Editing a nanobody against a bacterial plasmid stabilization protein

A tyrosine on one of the target's strands is the landmark of this site, with aliphatic side chains nearby and loops rich in arginine on either side. The target is a bacterial plasmid stabilization protein, and the binder is a nanobody. Nothing here rests on a binding measurement: every structure and every effect is a computed prediction.

Target sequence: MSKNYVLDMTNKAFKYLESLENKQCKQVAIKMLSLLRNPYPNDSELLRGHSRYRRVDIGEYRIIYVVEDNVIQILAIGPRNDDAVYKRFL

Starting nanobody: QVQLQESGGGLVQAGGSLRLSCVASGRDLSDHVMVWFRQAPGKERKFVAAIYETSTDYAESVKGRFTISRDNAKNTVHLQMNSLKPEDTAVYYCHSKNIFSDEEYWGKGTQVTVSS

Structure prediction before any mutation:
């Protein structure tokens, strides 16, 4: 049975979401809200080490969040930039 | 171009305190999670603490004794270590990890030795 989660977000993350064009804003908002149903989807990954920061992707965008008890805190939303920097130097 | 330089390590008696600093140069790392790791001789590098903006996270073994903080104006991260134990003896490494990419950097480390 699903736990009852609540979603919280930083002002910075909200401003970024608000700045997106309507289609992209909708895509990112839906992905973010989907975490309420499952905060640990298969495409969620931990950031480096044993820290509890997580990421999920949708299209060209990445959502950074942490789950503490029943609270999903959206820390940042921004453009994906997977291996681009490292590939340039390899 | 990016360099992380740790300082503030040394020898201290059990129960004492130390304050580590990590100064970043070469670029603004505000879009990075800043992390402290430590490595005792012959052991794996272990997570100690992380900070992104005002969000902090700690390993259970240091919670309540260590405090991570960040000074964006000085491009510096601190680790205040109180109530030190011999088990805290290790080389402490500063690490930065971009939240949106695979970009990451490591410092060279600073030795902390806690005598009984």
């Amino acid at each position: 049975m699903s736990k009852n989660y609540v979603l919280d977000m930083t002002n910075k993350a909200f401003k970024y979401l608000e700045s997106l064009e309507n289609k992209q804003c909708k895509q990112v908002a839906i992905k973010m809200l989907s975490l309420l149903r499952n905060p640990y989807p298969n495409d969620s990954e931990l950031l480096r080490g044993h820290s509890r920061y997580r990421r999920v992707d949708i299209g060209e965008y990445r959502i950074i969040y942490v789950v503490e008890d029943n609270v999903i805190q959206i820390l940042a939303i921004g453009p994906r930039n997977d291996d681009a920097v490292y590939k340039r130097f390899l | 171009q990016v360099q992380l330089q740790e300082s503030g390590g040394g020898l201290v008696q059990a129960g004492g305190s130390l304050r580590l600093s990590c100064v970043a140069s070469g670029r603004d790392l505000s879009d990075h999670v800043m992390v402290w790791f430590r490595q005792a001789p012959g052991k794996e590098r272990k997570f100690v603490a992380a900070i992104y903006e005002t969000s902090t996270d700690y390993a259970e073994s240091v919670k309540g004794r260590f405090t991570i903080s960040r000074d964006n104006a000085k491009n510096t991260v601190h680790l205040q270590m109180n109530s030190l134990k011999p088990e805290d003896t290790a080389v402490y490494y500063c690490h930065s990890k971009n939240i949106f990419s695979d970009e990451e950097y490591w410092g060279k480390g600073t030795q902390v030795t806690v005598s009984s």

Numbering runs sequentially along each chain rather than by an antibody scheme. All edits are in the nanobody's binding loops, CDR1 to CDR3. Each mutant is made from, and compared with, the best design so far, called the template.

1. With Y52A and E103L, predicted binding goes sharply downward. In the template, Y52 of CDR2 hydrogen-bonds to target K12 and rests against target L75, while E103 of CDR3 touches target Y86. The mutant cannot be placed reliably on the target, so its contacts are unknown. Trimming a ring to a methyl group plausibly leaves a gap, though either edit could be responsible. The starting design remains the template.

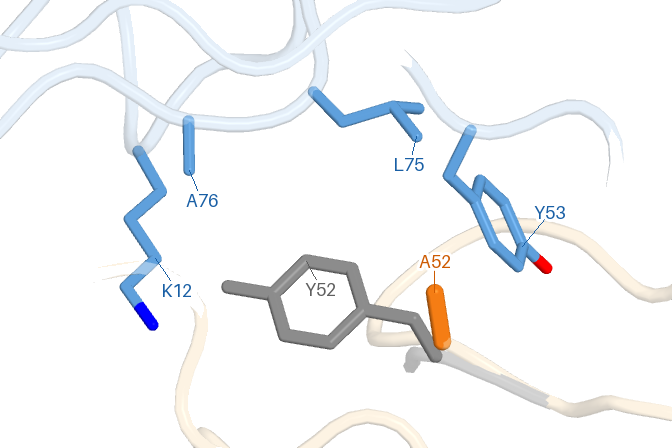
Y52A laid onto the template's pose, with the old side chain in gray, the new one in orange, and target K12, Y53, L75 and A76 in blue. Only one of the repeated predictions is pictured each time, with dashes for its possible hydrogen bonds; the description keeps to bonds found in a majority of the models.

2. The predicted call for F100D and D102H is a large loss. F100 of CDR3 lies against target R62, I64, A76, I77 and G78, whereas its neighbor D102 only grazes the target. No dependable pose emerges. The likelier problem is a short, charged aspartate on a largely nonpolar patch, but the edits are not separated. Neither is kept.

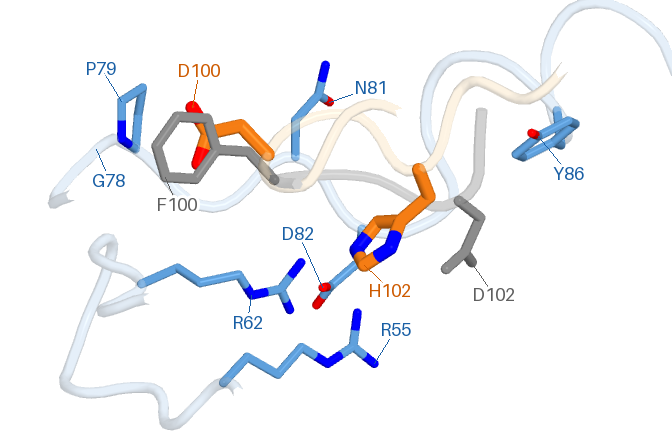
F100D and D102H laid onto the template's pose, near target R55, R62, G78, N81 and D82.

3. Y52F and I99F together are predicted to enhance binding. Without its hydroxyl, residue 52 gives up the hydrogen bond to target K12, and its ring now meets target Y53 and A76 as well as L75. In CDR3, I99 touches target I64; F99 also reaches target L47 and Y53 and makes a backbone hydrogen bond to R62. Binder F100 loses its own such bond, and binder K97 leaves target R48. Broader nonpolar contact probably outweighs these losses. Both edits enter the template.

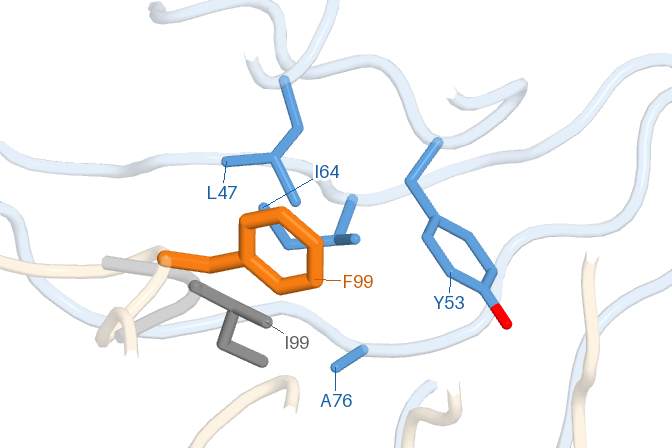
I99F beside target L47, Y53, I64 and A76.

4. The binder bearing D57W and S101W is expected to stick far worse than the template. D57 of CDR2 hydrogen-bonds to the backbone of target R52 and touches R52 and Y53, while S101 of CDR3 sits against target N81. The mutant finds no convincing placement. Both small polar residues become bulky indoles, so crowding or lost polar contact could be at work. The template stands.

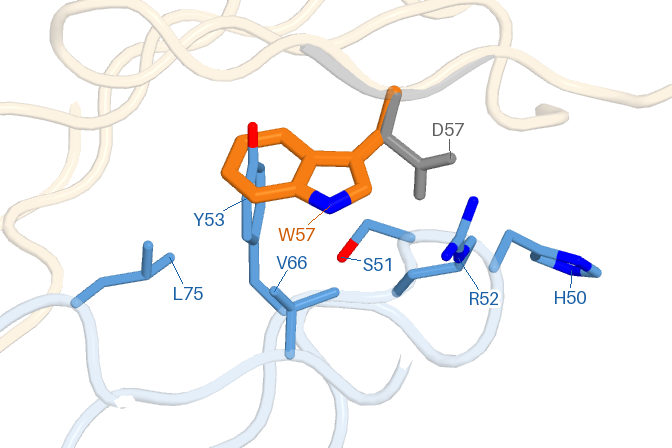
D57W laid onto the template's pose, near target H50, S51, R52 and Y53.

5. For H32Y and S55A, the computed verdict is stabilizing for binding. Residue 32, in CDR1, has no steady target contact before or after. In CDR2, A55 loses the serine's side-chain hydrogen bond to target Y53 but keeps the backbone one, and its methyl lies against target V66 and L75, which plausibly suit it better than a hydroxyl. Binder D31 also gains a salt bridge to target K12, and F52 a backbone hydrogen bond to target Y53, while binder F47 leaves target H50. An indirect effect of Y32 is possible, and both edits are carried forward.

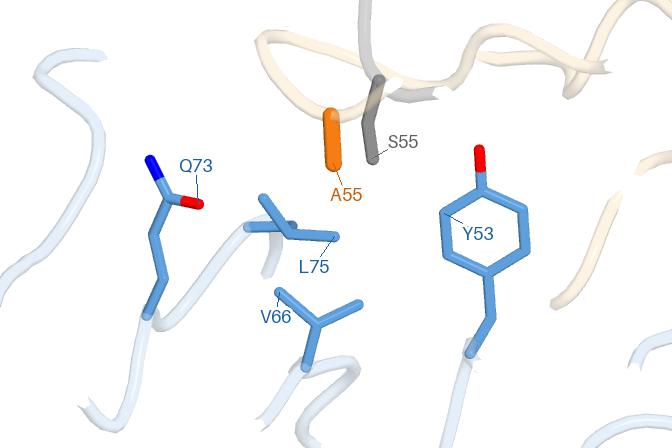
S55A beside target Y53, V66, Q73 and L75.

6. D57K and F100Y send predicted binding steeply downward, and the mutant has no trustworthy pose. In the template, D57 hydrogen-bonds to target S51 and touches target R52, so a lysine would bring positive charge up to an arginine. Y100 would add a hydroxyl to a ring already fitted against the target's I64 and A76 to G78. Either could be costly, and both are dropped.

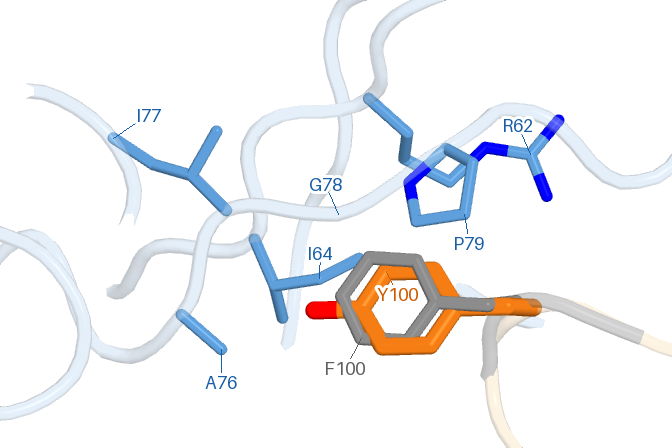
F100Y laid onto the template's pose, near target R62, I64, A76, I77 and G78.

7. The computed call for F52Y and E53L is a loss. The restored tyrosine touches the same target residues as F52 but lacks its backbone hydrogen bond to target Y53. Binder L53 still reaches target K12 and L75, yet cannot form the glutamate's salt bridge to K12, and binder A55 slips off target V66. Nonpolar contact seems not to repay the missing polar bonds. The template is unchanged.

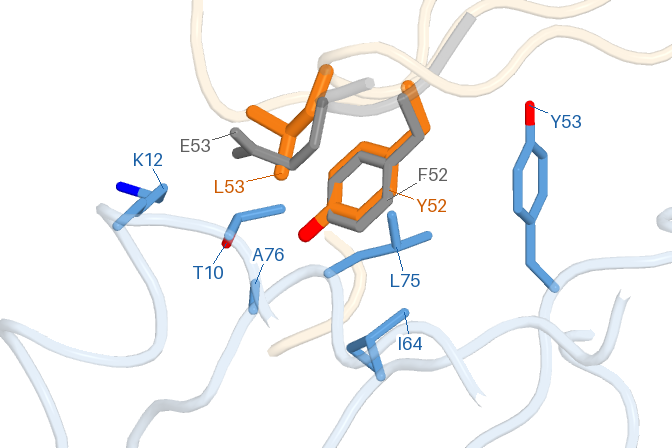
F52Y and E53L near target K12, Y53, I64, L75 and A76.

8. A50V and F52M are predicted to reduce binding greatly. A50 of CDR2 only brushes target H50 and Y53, while F52 spreads across target Y53, I64, L75 and A76. The mutant's placement is too uncertain to read. Flexible methionine may be a poor substitute for a flat ring, or branched valine may crowd its neighbors. Neither edit is retained.

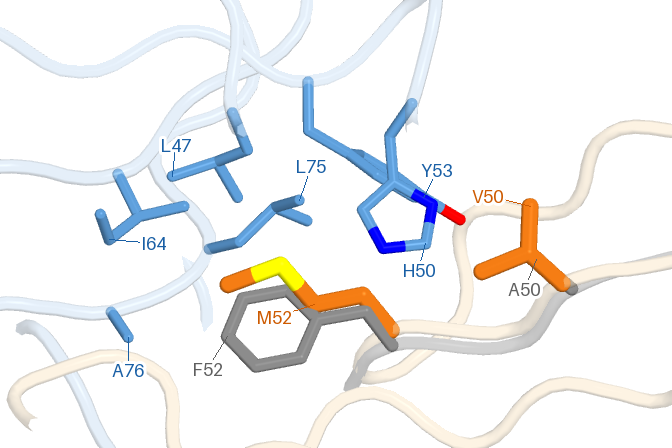
F52M and A50V near target H50, Y53, I64, L75 and A76.

9. The binder carrying V33T and F100W is modelled as binding far worse than the template. V33 of CDR1 has only glancing contact with target H50 and Y53, and threonine is similar in shape, though more polar. Suspicion therefore falls on tryptophan, which may be too large for the space F100 fills beside target R62 and I64. With no reliable pose, that remains an inference. The template stays.

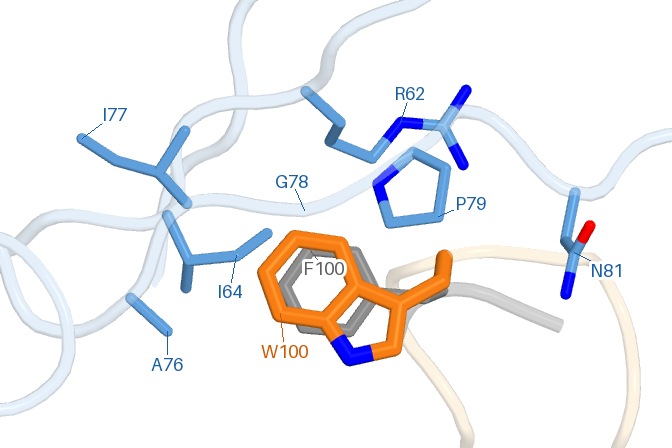
F100W near target R62, I64, A76, I77, G78 and N81.

10. The predicted verdict on E53V and F100N is strongly destabilizing for binding. V53 touches target T10, K12 and L75, but the salt bridge to K12 is gone. N100 touches only target N81, giving up the phenylalanine's whole patch from R62 to G78 and its backbone hydrogen bond with N81. Binder F99 also loses target H50. Both edits remove interactions, so the blame cannot be divided, and both are discarded.

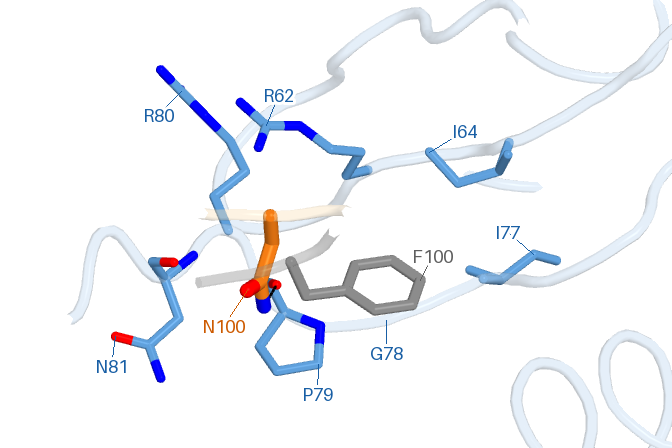
F100N near target R62, I64, I77, G78 and N81.

11. With A50Q and I51L, both in CDR2, computed binding falls a long way. Q50 presses against target H50 and Y53, which alanine only skims. Residue 51 stays marginal to target Y53, and binder A55 loses target V66. These contacts do not explain so large a drop, although the longer glutamine might strain the fit. Added contact need not be favorable contact, and the template is retained.

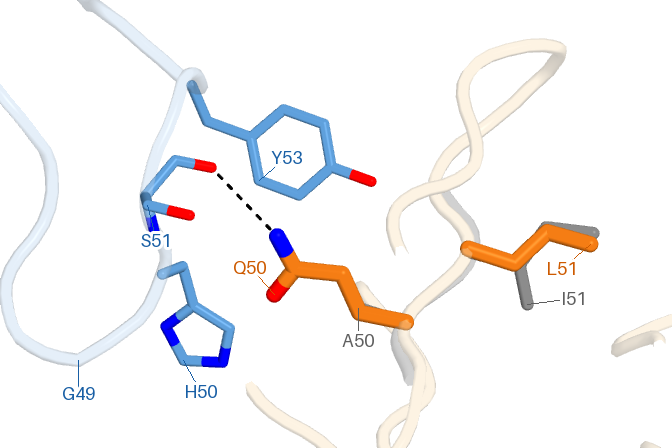
A50Q and I51L near target G49, H50, S51 and Y53.

12. The call for F99W and E104G, both in CDR3, is a large predicted loss. W99 keeps the phenylalanine's contacts with target L47, H50, Y53 and I64 and the backbone hydrogen bond to R62. Residue 104 has no steady partner in either design, and binder A55 gains contact with target Y53. Nothing here accounts for the result; glycine may loosen the loop, or the indole may fit awkwardly. Neither edit goes forward.

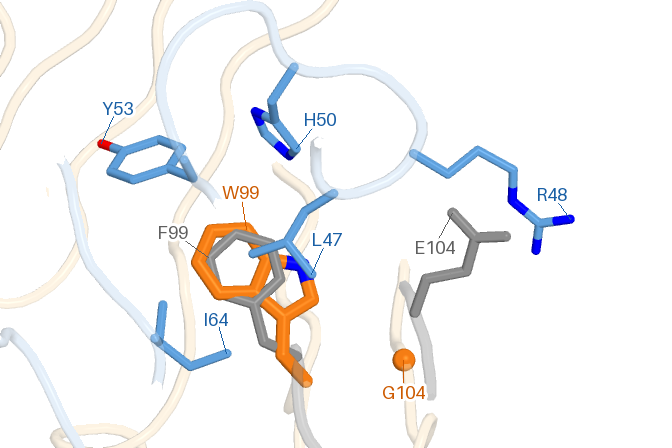
F99W and E104G near target L47, R48, H50, Y53 and I64.

13. T54R and S101T are predicted to do little or nothing to binding. In CDR2, R54 keeps the threonine's hydrogen bond to target Q73, adds a salt bridge to target D8 and touches T10. T101 sits more firmly against target N81 than serine does, and binder D102 gains a salt bridge to target R55. The new contacts bring no net benefit, perhaps because exposed charges pay to shed water, or because the edits offset each other. The template does not change.

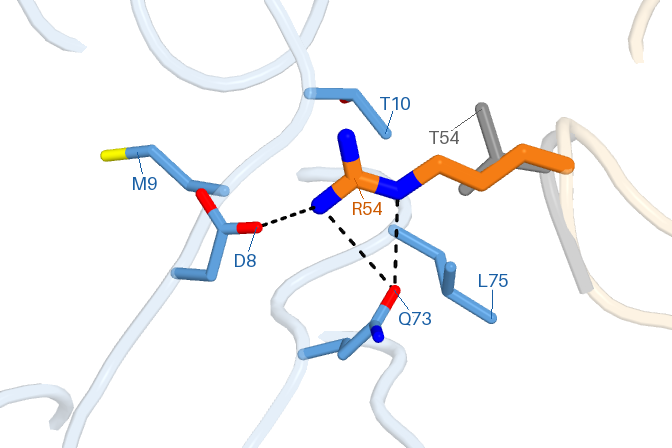
T54R beside target D8, M9, T10, Q73 and L75.

14. The binder bearing T54R and F99P is predicted to stick better than the template. R54 again pairs with target D8 and touches T10, this time without the bond to Q73. P99 gives up target L47, H50 and Y53 but keeps I64 and the backbone hydrogen bond to R62. Binder V33 settles against target Y53 and binder D57 forms a salt bridge with target R52, while A55 leaves target V66. Proline may stiffen CDR3 in a useful shape. Mutant 13 hints that arginine is not enough, but neither edit is tested alone. Both join the template.

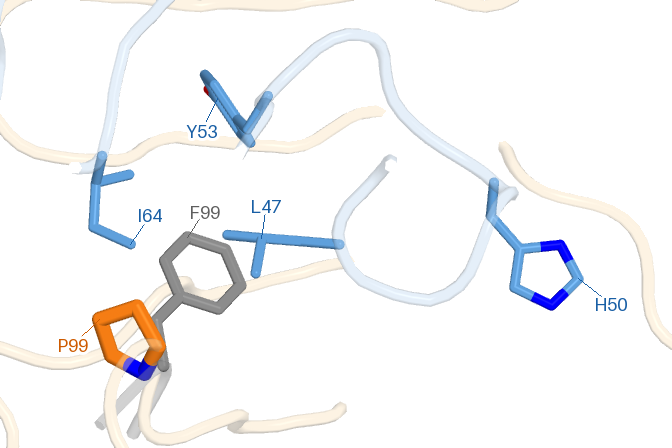
F99P beside target L47, H50, Y53 and I64.

15. For S101T and D102R, the computed verdict is heavily destabilizing for binding. In the template, S101 touches target N81 and D102 lies against target D83, a like charge. Arginine looks like a remedy, yet the mutant has no credible pose. Since T101 is tolerated in mutant 13, albeit on another template, suspicion falls on R102, which could be repelled by target R55 and R62. Both edits are left behind.

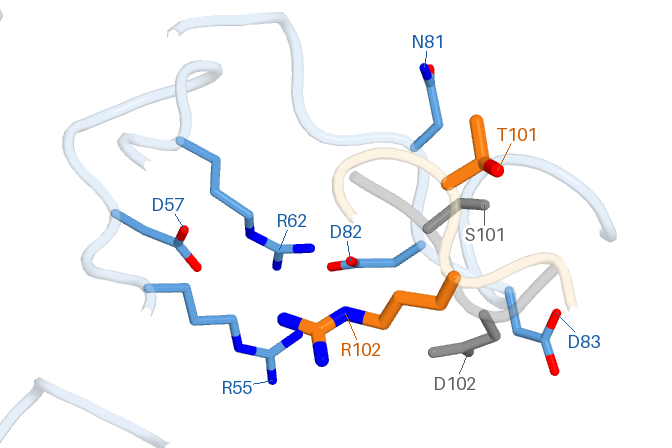
S101T and D102R laid onto the template's pose, near target R55, R62, N81, D82 and D83.

16. F52W and F100V take predicted binding far downward. The template's two phenylalanines share target I64 and A76, with F52 extending toward target Y53 and L75, and F100 toward target R62 and G78. The mutant cannot be positioned with any certainty. Tryptophan may overfill one space while valine underfills the other. The template holds.

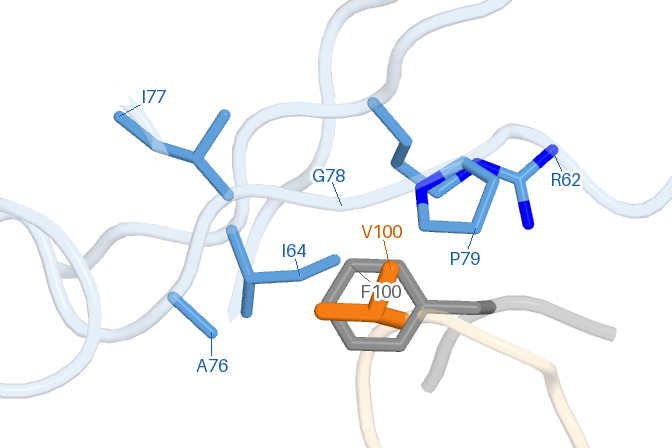
F100V near target R62, I64, A76, I77, G78 and P79.

17. The predicted call for F52A and P99E is a large loss, again without a dependable pose. Alanine removes the ring that covers target Y53, I64, L75 and A76. Glutamate puts a charge where proline touches target I64, and it frees the loop's backbone. Either change could undo the fit, and neither is kept.

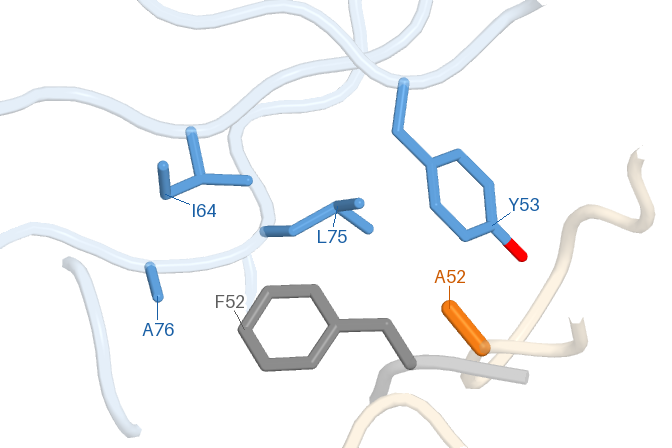
F52A near target Y53, I64, L75 and A76.

The best design overall is mutant 14, predicted to bind far better than the start, with a confidently modelled interface. It differs from the start by H32Y, Y52F, T54R, S55A and I99P, the last reached by way of phenylalanine.

Final nanobody: QVQLQESGGGLVQAGGSLRLSCVASGRDLSDYVMVWFRQAPGKERKFVAAIFERATDYAESVKGRFTISRDNAKNTVHLQMNSLKPEDTAVYYCHSKNPFSDEEYWGKGTQVTVSS

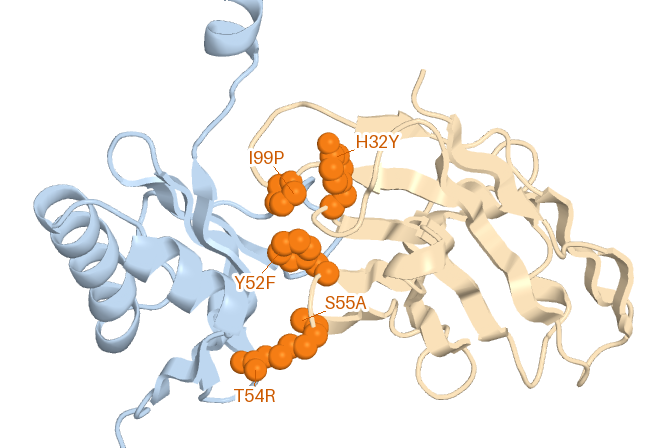
The whole final complex, with the target in pale blue, the binder in pale orange, and side chains that differ from the start as orange spheres.

Because the edits come in pairs, what this target wants is inferred from patterns. Above all, the predictions favor phenylalanine at binder positions 52 and 100, covering the target's nonpolar surface around I64 and A76. CDR2 makes backbone hydrogen bonds to target Y53, and the favored designs have small residues at binder 50 and 55. Binder 99 does best as proline, touching target I64 and bonding to R62 through the backbone.

Around this core, the predictions favor complementary charges: binder D31 and E53 for target K12, binder D57 for target R52, and binder E104 for target R48. Binder R54 pairs with target D8, though its own benefit is unproven. The changes to avoid, each seen only in mutants predicted to bind worse, are replacing either core phenylalanine, removing the acid at binder 53, 57, 102 or 104, enlarging binder 50, and introducing tryptophan at the interface.